Nanobody substitutions at the surface of an 8-oxo-dGTP diphosphatase

The target was an 8-oxo-dGTP diphosphatase from the bacterial candidate phyla: MSGVINVYKAGGILIKDGKFLVTRSNGKDIFYAPGGRIEQGEDSESALVRELEEELSIRVKKEHLKPFGTFFHPGAGEEHLTIKMDVFLVEAWEGEIAPGNEIEEFLWISSSPPSNIKIGSIFGEEVLPRLKASGLIE

The starting binder was a 116-residue nanobody, numbered here sequentially: QLQLVESGGGLVQAGGSMRLSCAASGSISDDVMGWHRQAPGKQRELVAAIDDEVTYYDDSVKGRFTISRDNTKNTVYLQMNSLKVEDTAVYYCARLDLSGDGKWYWGQGTQVTVSS

Folding the sequences together gives this model.
Amino acid sequence: MSGVINVYKAGGILIKDGKFLVTRSNGKDIFYAPGGRIEQGEDSESALVRELEEELSIRVKKEHLKPFGTFFHPGAGEEHLTIKMDVFLVEAWEGEIAPGNEIEEFLWISSSPPSNIKIGSIFGEEVLPRLKASGLIE
Amino acid sequence: QLQLVESGGGLVQAGGSMRLSCAASGSISDDVMGWHRQAPGKQRELVAAIDDEVTYYDDSVKGRFTISRDNTKNTVYLQMNSLKVEDTAVYYCARLDLSGDGKWYWGQGTQVTVSS
């Protein structure tokens, strides 16, 4: 389970009108859930709150974060590289979503995204099917 | 897409040293960076990786190779000492996008040839 290099991340699921929010960083071609690395001294909820303000210009209270699951991948199939992500449903937020920091664009997508949109594998393979099965997204 | 360009390869005698460099076209501070190598007819293998200050080395190179990074220059290095003929390979700088698909993105590679 743990490797020599372990990366800990937090990710947020924002839903509006049966669609969820994905973002794409400057210079990248893959869309991700908003979120990022958990820094030293942070828990995953604090990391997500910080990242949502930095990336989307919104404020979220910890009480509006509902645990969705914890997911991990060996990075590129390497047993010595582990990515572990804590994922939360973001049930409410304050402010208008606007790209900040290094975000080039965001999209609201269904569980059947356009074929030209690449979604990060943890989200596309693990989270998205569960969201669809739960009825939270189309 | 972020580009990676390796340099510093060439011919070196066994027991010698060589330093490889990898210039990235943008920020790599949020990524795990690594070096892979592929000898003729062999599978590509991870040689070294670095995330922030944490490093990993394959047992075949531990104690001889050192990976480092300079995030202000968007550059990754591989210092190779006590080179052996079996270190002969194409060496690839690699990036693992921690927010992305969990796959390595490689540069074009640089040839390292160790002669006896």

The site spanned several target strands and neighboring loops. The nanobody's CDR2 lay near target Ile5 and Arg37, while CDR3 reached Lys28, Ile30, Ser121 and the Gly75–Glu78 loop. All structures and binding effects described here were computed, and would need confirming by experiment.

The first variant was D30G, in CDR1, where the aspartate had only grazed target Arg37. Predicted binding was essentially unchanged. The Gly30 backbone formed a hydrogen bond to Arg37, apparently for little net gain, and the starting design remained the running best.

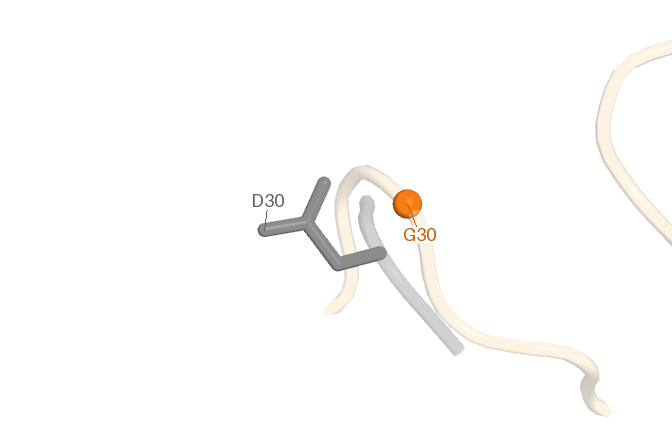
D30G with the old binder overlaid on the new pose, the old side chain gray and the new residue orange; target residues, blue in close-ups, are too distant to appear here. Each close-up shows one of several predicted models, with close polar atoms joined by dashes; the text counts only contacts that most of the models share.

Y56I replaced a CDR2 tyrosine that rested against target Ile5 and His80. It was predicted to be tolerated, with no clear benefit, and was not kept. Ile56 lay along target Met1, Gly3, Val4 and Ile5, and binder Tyr57 paired backbones with target Ser2. These gains may have just balanced the lost His80 contact.

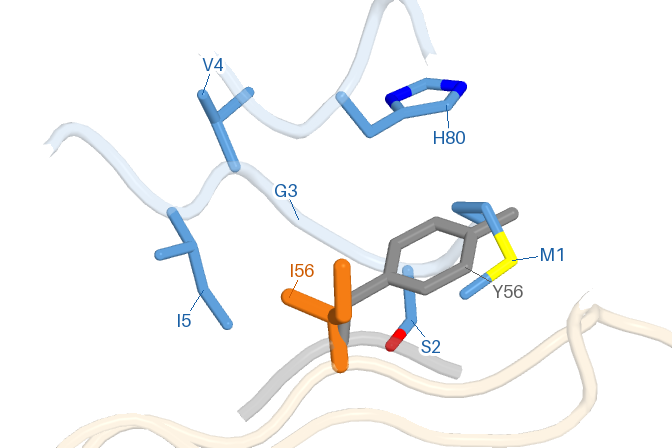
Y56I beside target Met1 through Ile5 and His80.

D30G/L96Y/G100E combined the CDR1 substitution near target Arg37 with two in CDR3. Leu96 had contacted target Gly75, and Gly100 had skimmed Ile30, Tyr32, Gly120 and Ser121. Predicted binding improved, making this the running best. Tyr96 spread across target Gly75, Ala76 and Leu81. Glu100 met Tyr32, His73 and Ile122, hydrogen bonding with the latter two, and Gly30 again bonded to Arg37. The larger side chains probably filled unused space, though their contributions could not be separated.

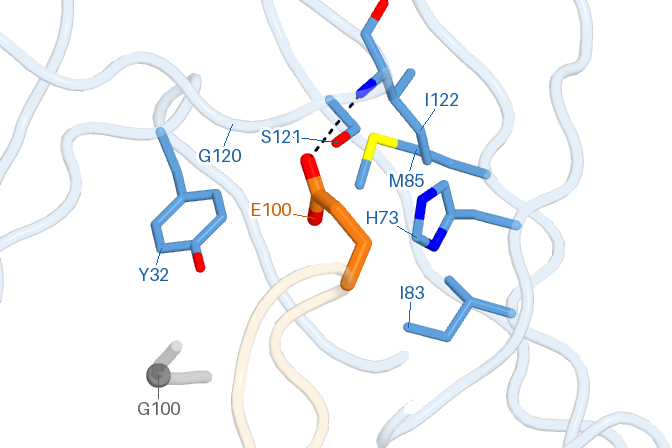
G100E near target Tyr32, His73 and Ile122, with the old binder overlaid on the new pose.

In D51Y/Y56I, the outgoing Asp51 had touched target Ile5 and formed a salt bridge with Arg37, while Tyr56 had touched Ser2, Ile5 and His80. The pair was predicted to stabilize the complex and joined the running best. Tyr51 covered target Ile5, Asn6, Val7 and Arg37, and binder Asp52 took over the salt bridge. Ile56 and Tyr57 again engaged the target's N-terminus. Since Y56I had been neutral earlier, the broad tyrosine ring was a plausible source of the gain, alone or together with Ile56.

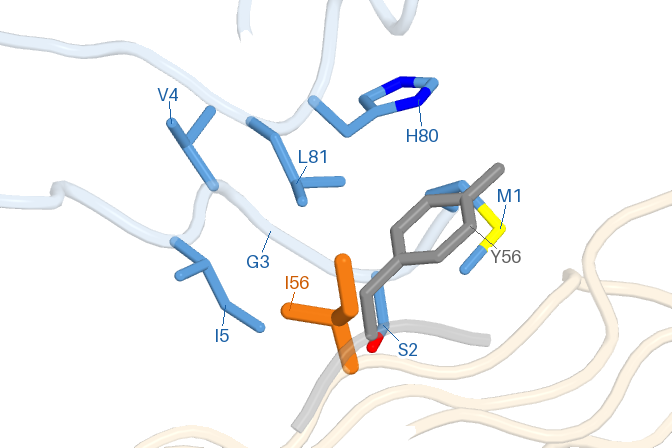
Y56I with target Met1 through Ile5, His80 and Leu81.

D97N removed the charge from a CDR3 aspartate that formed a salt bridge with target Lys28. Predicted binding was reduced, and Asp97 stayed. Asn97 made only faint contact with the lysine. Because asparagine is nearly the same size as aspartate, the missing charge was the likely cause.

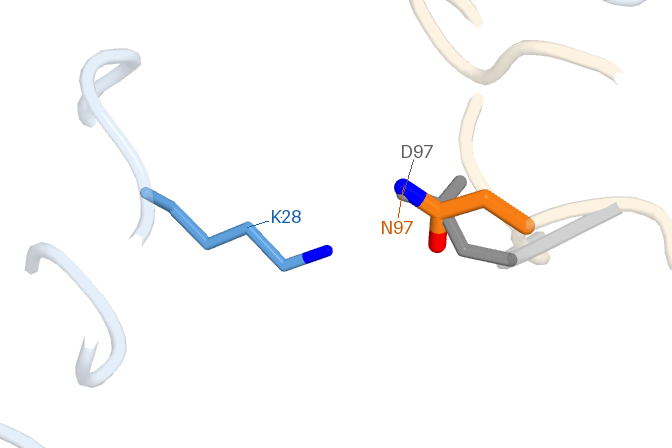
D97N next to target Lys28.

Further along CDR3, D101S changed an aspartate that sat against target Ile30, Gly120 and Ser121 and hydrogen bonded to both the backbone and side chain of Ser121. The substitution was predicted to be severely damaging and was discarded. Ser101 managed only a bond from its backbone to target Tyr32, and binder Glu100 lost hold of target His73. A short hydroxyl probably could not replace a carboxylate that accepted several hydrogen bonds and steadied the loop.

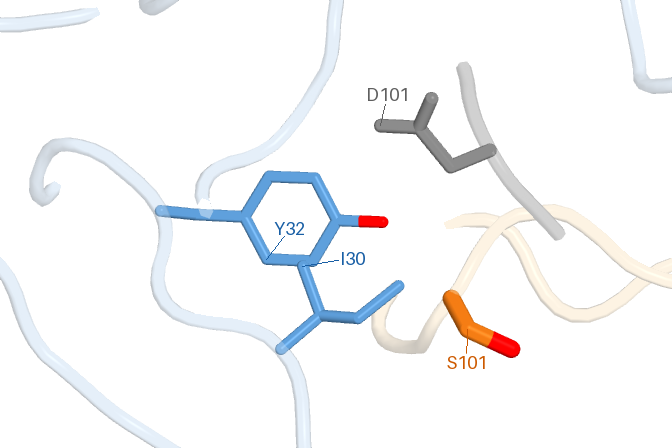
D101S near target Ile30 and Tyr32, with the old binder overlaid on the new pose.

S99G/E100F altered two neighbors: Ser99, hydrogen bonded to target Tyr32, and Glu100, in contact with Tyr32, His73, Ser121 and Ile122. Predicted binding was sharply reduced, so neither was retained. Phe100 made extensive contacts, including target Met85, Ile122 and Phe123, but left His73. Gly99 hardly engaged the target, and binder Asp97 lost its salt bridge. The new hydrophobic contacts may have come at the cost of the loop's polar anchors.

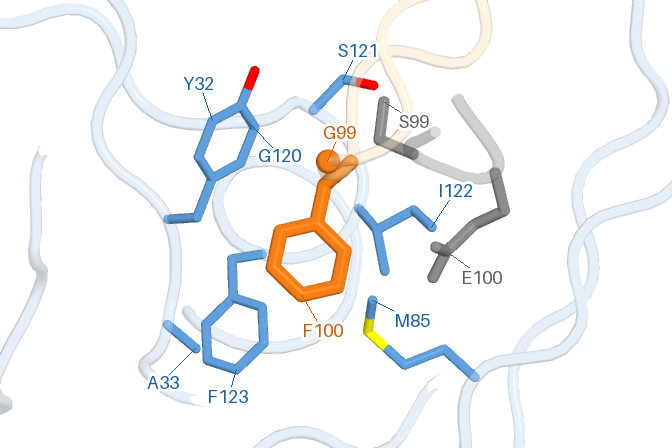
S99G/E100F among target Tyr32, Met85, Ile122 and Phe123, with the old binder overlaid on the new pose.

Y51D/E100D put aspartates in place of the tyrosine covering target Ile5 through Val7 and Arg37, and the glutamate beside His73. This was predicted to destabilize the complex greatly, and the running best stood. Asp51 recovered its salt bridge with Arg37 but left Asn6 and Val7 uncovered, while Asp100 scarcely reached His73 and Ser121. Shorter reach could have mattered at either position.

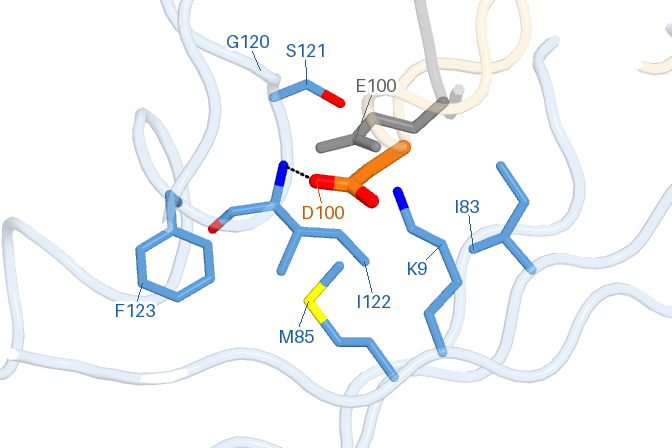
E100D with target Lys9, Ile83, Met85 and Gly120 through Phe123.

Y51I changed only the tyrosine lying over target Ile5, Asn6, Val7 and Arg37. A large reduction in predicted binding followed, and Tyr51 was kept. Ile51 still touched Ile5 and Arg37 but missed Asn6 and Val7. Hydrophobicity alone seemed insufficient here, where a long, flat ring could cover more of the strand.

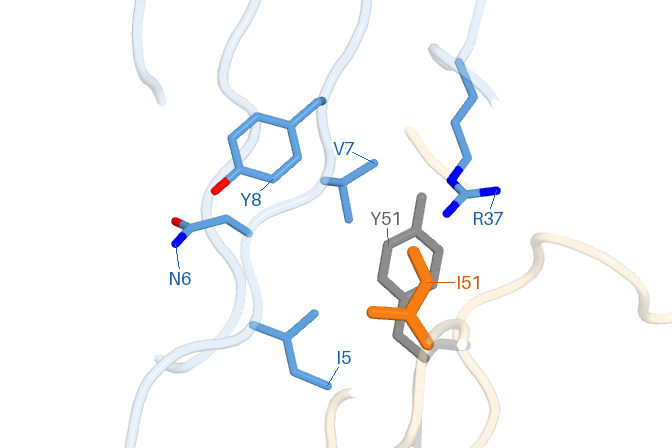
Y51I against target Ile5 through Tyr8 and Arg37.

Y51N/I56Y/Y96E replaced that same tyrosine, the isoleucine along the target's N-terminus, and the tyrosine on target Gly75, Ala76 and Leu81. The combination was predicted to be highly damaging and was dropped. Asn51 touched only target Ile5, Tyr56 only His80, and Glu96 held Gly75 and Ala76 but not Leu81. Binder Asp52 also lost its salt bridge, and Tyr57 its backbone pairing. The thinner CDR2 interface probably contributed.

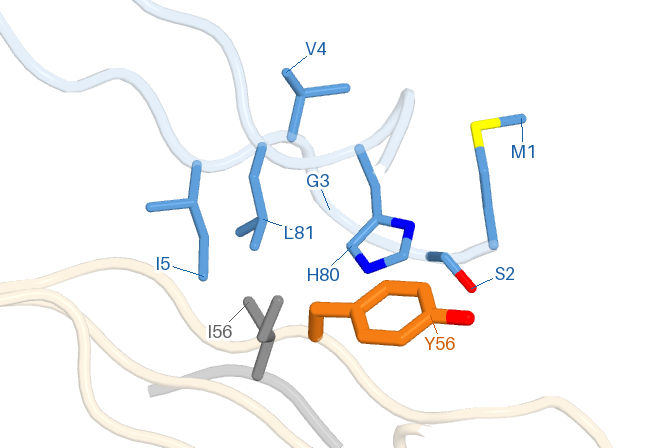
I56Y beside target Met1 through Ile5, His80 and Leu81.

Next came Y96H/D101S, at residues that had contacted target Gly75, Ala76 and Leu81, and Ile30, Gly120 and Ser121, respectively. Predicted binding was much reduced, leaving the running best in place. His96 retained only Leu81, and Ser101 had no firm contact. D101S had been very costly alone, so the histidine's share was unclear.

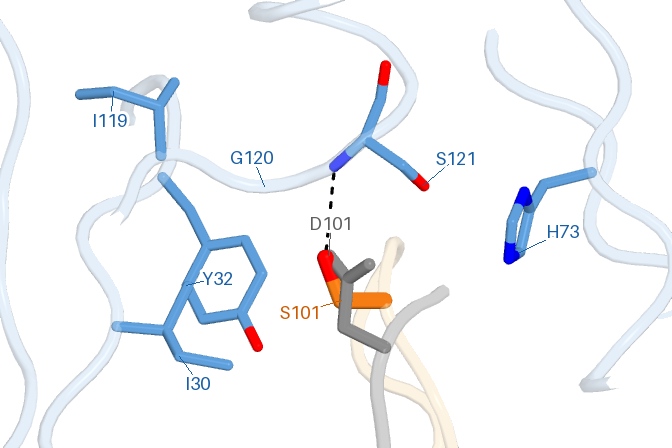
D101S with target Ile30, Tyr32, His73 and Ser121.

Y51P/I56L/Y96F changed the residues covering target Ile5 through Val7, the N-terminus and the Gly75 loop. It was predicted to destabilize the complex strongly and was set aside. Pro51 touched only target Ile5, Leu56 lost Gly3 and Val4, and Phe96 lost Ala76. Binder Tyr57 no longer bonded to target Ser2. The result fitted the earlier losses of Tyr51, although the two conservative substitutions could also have contributed.

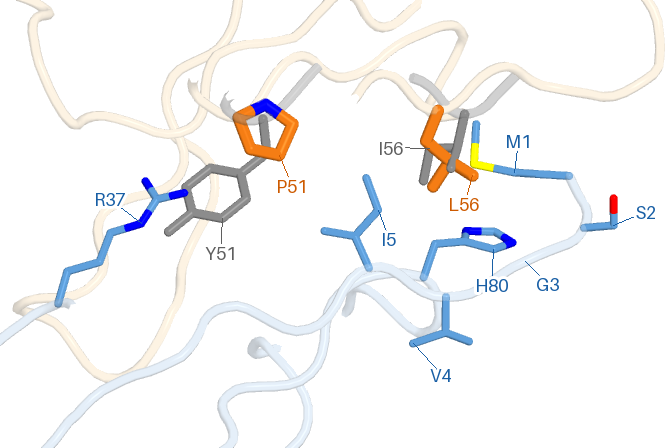
Y51P and I56L near target Met1 through Ile5 and Arg37.

I56T/Y57W involved the target's N-terminus, where binder Ile56 contacted Met1, Gly3, Val4 and Ile5, and the Tyr57 backbone bonded to Ser2. Predicted binding was reduced, and the pair was not adopted. Thr56 gained hydrogen bonds to the target backbone but lost Val4. Trp57 kept the backbone pairing and leaned on Ser2, while binder Lys62 lost contact with that serine. The polar gains perhaps failed to repay a poorer nonpolar fit.

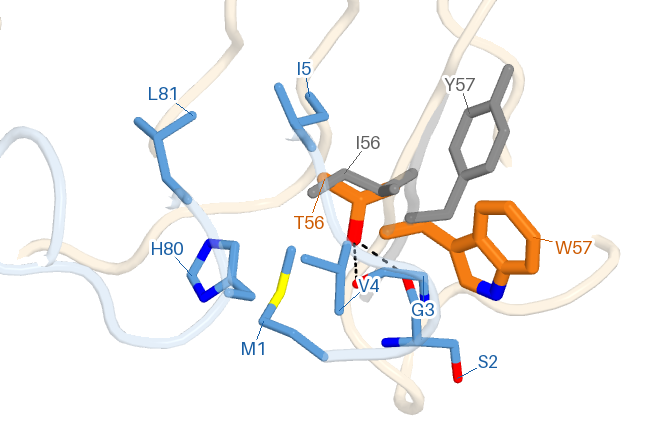
I56T/Y57W alongside target Met1 through Ile5 and His80.

S99F replaced the CDR3 serine that touched and hydrogen bonded to target Tyr32. The substitution was predicted to be advantageous and entered the running best. Phe99 lay against both Tyr32 and Lys28 of the target. An aromatic ring suits a neighboring tyrosine and the hydrocarbon stem of a lysine, which likely outweighed the lost hydrogen bonding.

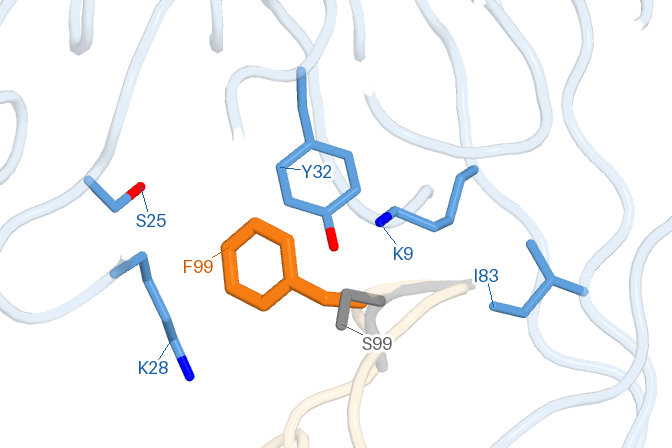
S99F with target Lys9, Ser25, Lys28 and Tyr32.

D52G/D101G/W104F affected both CDR2 and CDR3. Asp52 had paired with target Arg37, Asp101 had hydrogen bonded to Tyr32 and Ser121, and Trp104 had rested on Ala76, Glu78 and Leu81. Predicted binding was greatly reduced, and none was carried forward. The glycines made little or no contact, while Phe104 kept the tryptophan's neighbors but not its hydrogen bond to Glu78. Losing polar interactions at all three positions was a plausible explanation.

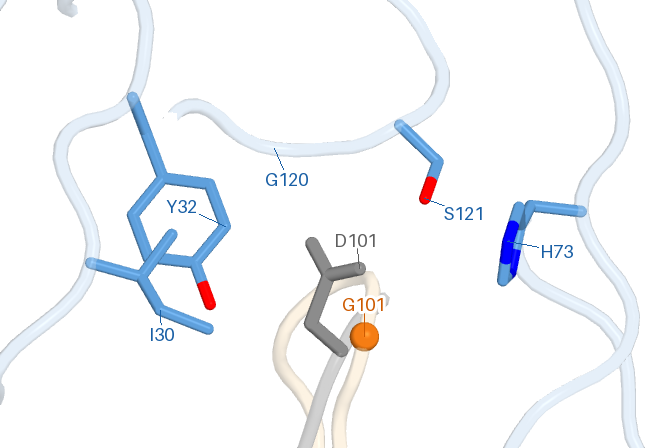
D101G near target Ile30, Tyr32, His73 and Ser121.

L98Y enlarged a CDR3 leucine that contacted target Val7 and Arg37 and bonded through its backbone to Lys9. It was predicted to be damaging, so Leu98 remained. Tyr98 touched all three residues but lacked the hydrogen bond, and binder Val32 came away from target Ile5. The ring may have been too bulky for the loop to sit as before.

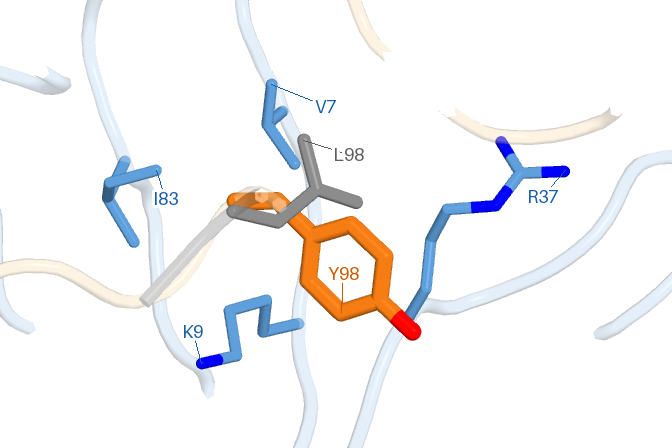
L98Y among target Val7, Lys9, Arg37 and Ile83.

D101S/G102W replaced the aspartate bonded to target Tyr32 and Ser121, along with a glycine that only brushed Tyr32 and Ala76. The complex was predicted to be strongly destabilized, and the variant was rejected. Trp102 reached target Ile83, Met85 and Ile122, but Ser101 had only a backbone bond to Tyr32, and binder Phe99 lost target Lys28. The added hydrophobic contact apparently could not rescue D101S.

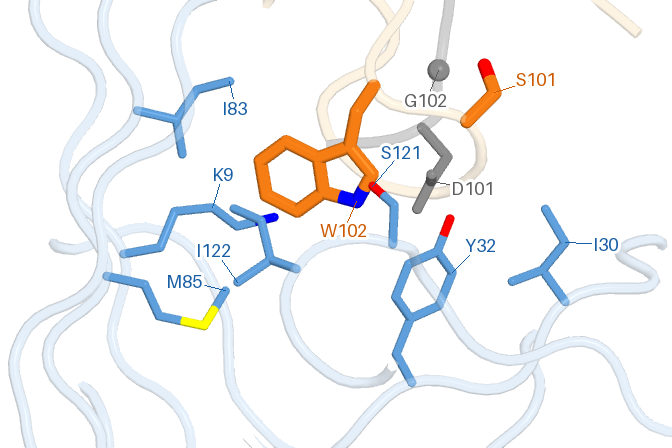
D101S/G102W with target Tyr32, Ile83, Met85, Ser121 and Ile122.

D97E/E100L changed two acidic residues, which in the running best formed salt bridges with target Lys28 and Lys9, respectively. Predicted binding was severely reduced, and both originals stayed. The nanobody shifted on the target, with Glu97 only grazing target Ile30 and Tyr32, and Leu100 bonding through its backbone to Ser121. The two lost salt bridges had probably helped position CDR3.

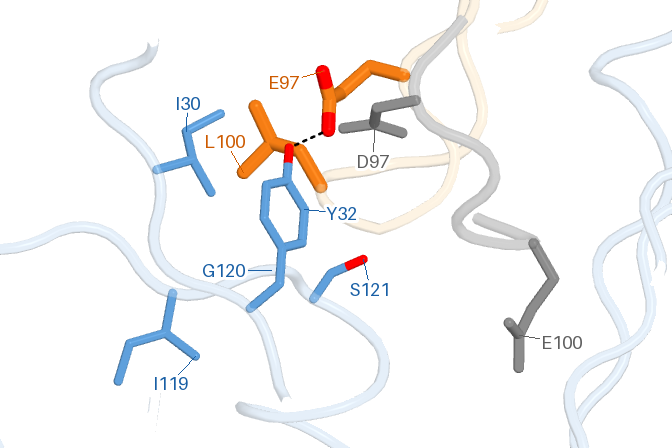
D97E/E100L near target Ile30, Tyr32 and Ser121, with the old binder overlaid on the new pose.

The best design overall carried D30G/D51Y/Y56I/L96Y/S99F/G100E, with a confidently modelled interface and greatly improved predicted binding over the start: QLQLVESGGGLVQAGGSMRLSCAASGSISGDVMGWHRQAPGKQRELVAAIYDEVTIYDDSVKGRFTISRDNTKNTVYLQMNSLKVEDTAVYYCARYDLFEDGKWYWGQGTQVTVSS

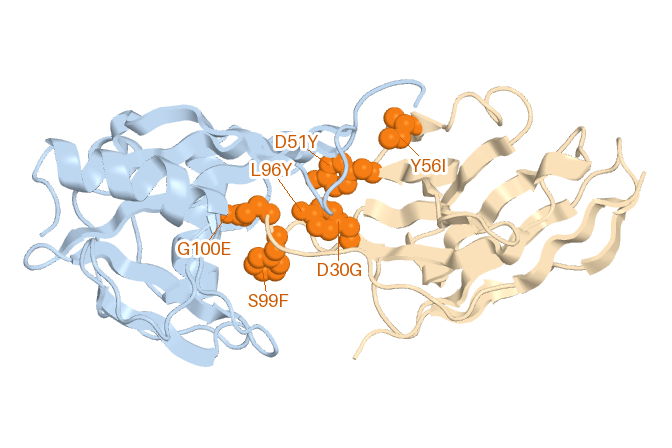
The final complex, with the target pale blue, the binder pale orange and side chains that differ from the start as orange spheres.

In CDR2, the predictions favored broad coverage of the target's first strand. Tyr51, over target Ile5 and Val7, was the clearest preference, with Asp52 supplying the charge for target Arg37. Ile56 and the Tyr57 backbone held the target's N-terminus, although isoleucine brought no gain alone, and neither did Gly30 in CDR1.

In CDR3, they favored acids interleaved with nonpolar side chains. Asp97 paired with target Lys28, Glu100 with Lys9, and Asp101 with Tyr32 and Ser121. Between them, Leu98 suited target Val7 and Phe99 suited Lys28 and Tyr32, while the flanking aromatics Tyr96 and Trp104 covered the target loop around Ala76. Single substitutions supported the choices at binder positions 51, 97, 98, 99 and 101, whereas 52, 96, 100 and 104 changed only in combinations.

The predictions argued against replacing Tyr51 with a smaller residue, neutralizing the CDR3 acids, or enlarging Leu98 to tyrosine. Extra hydrophobic contact was favored where it left those acidic anchors in place, and did not compensate in variants that disrupted them.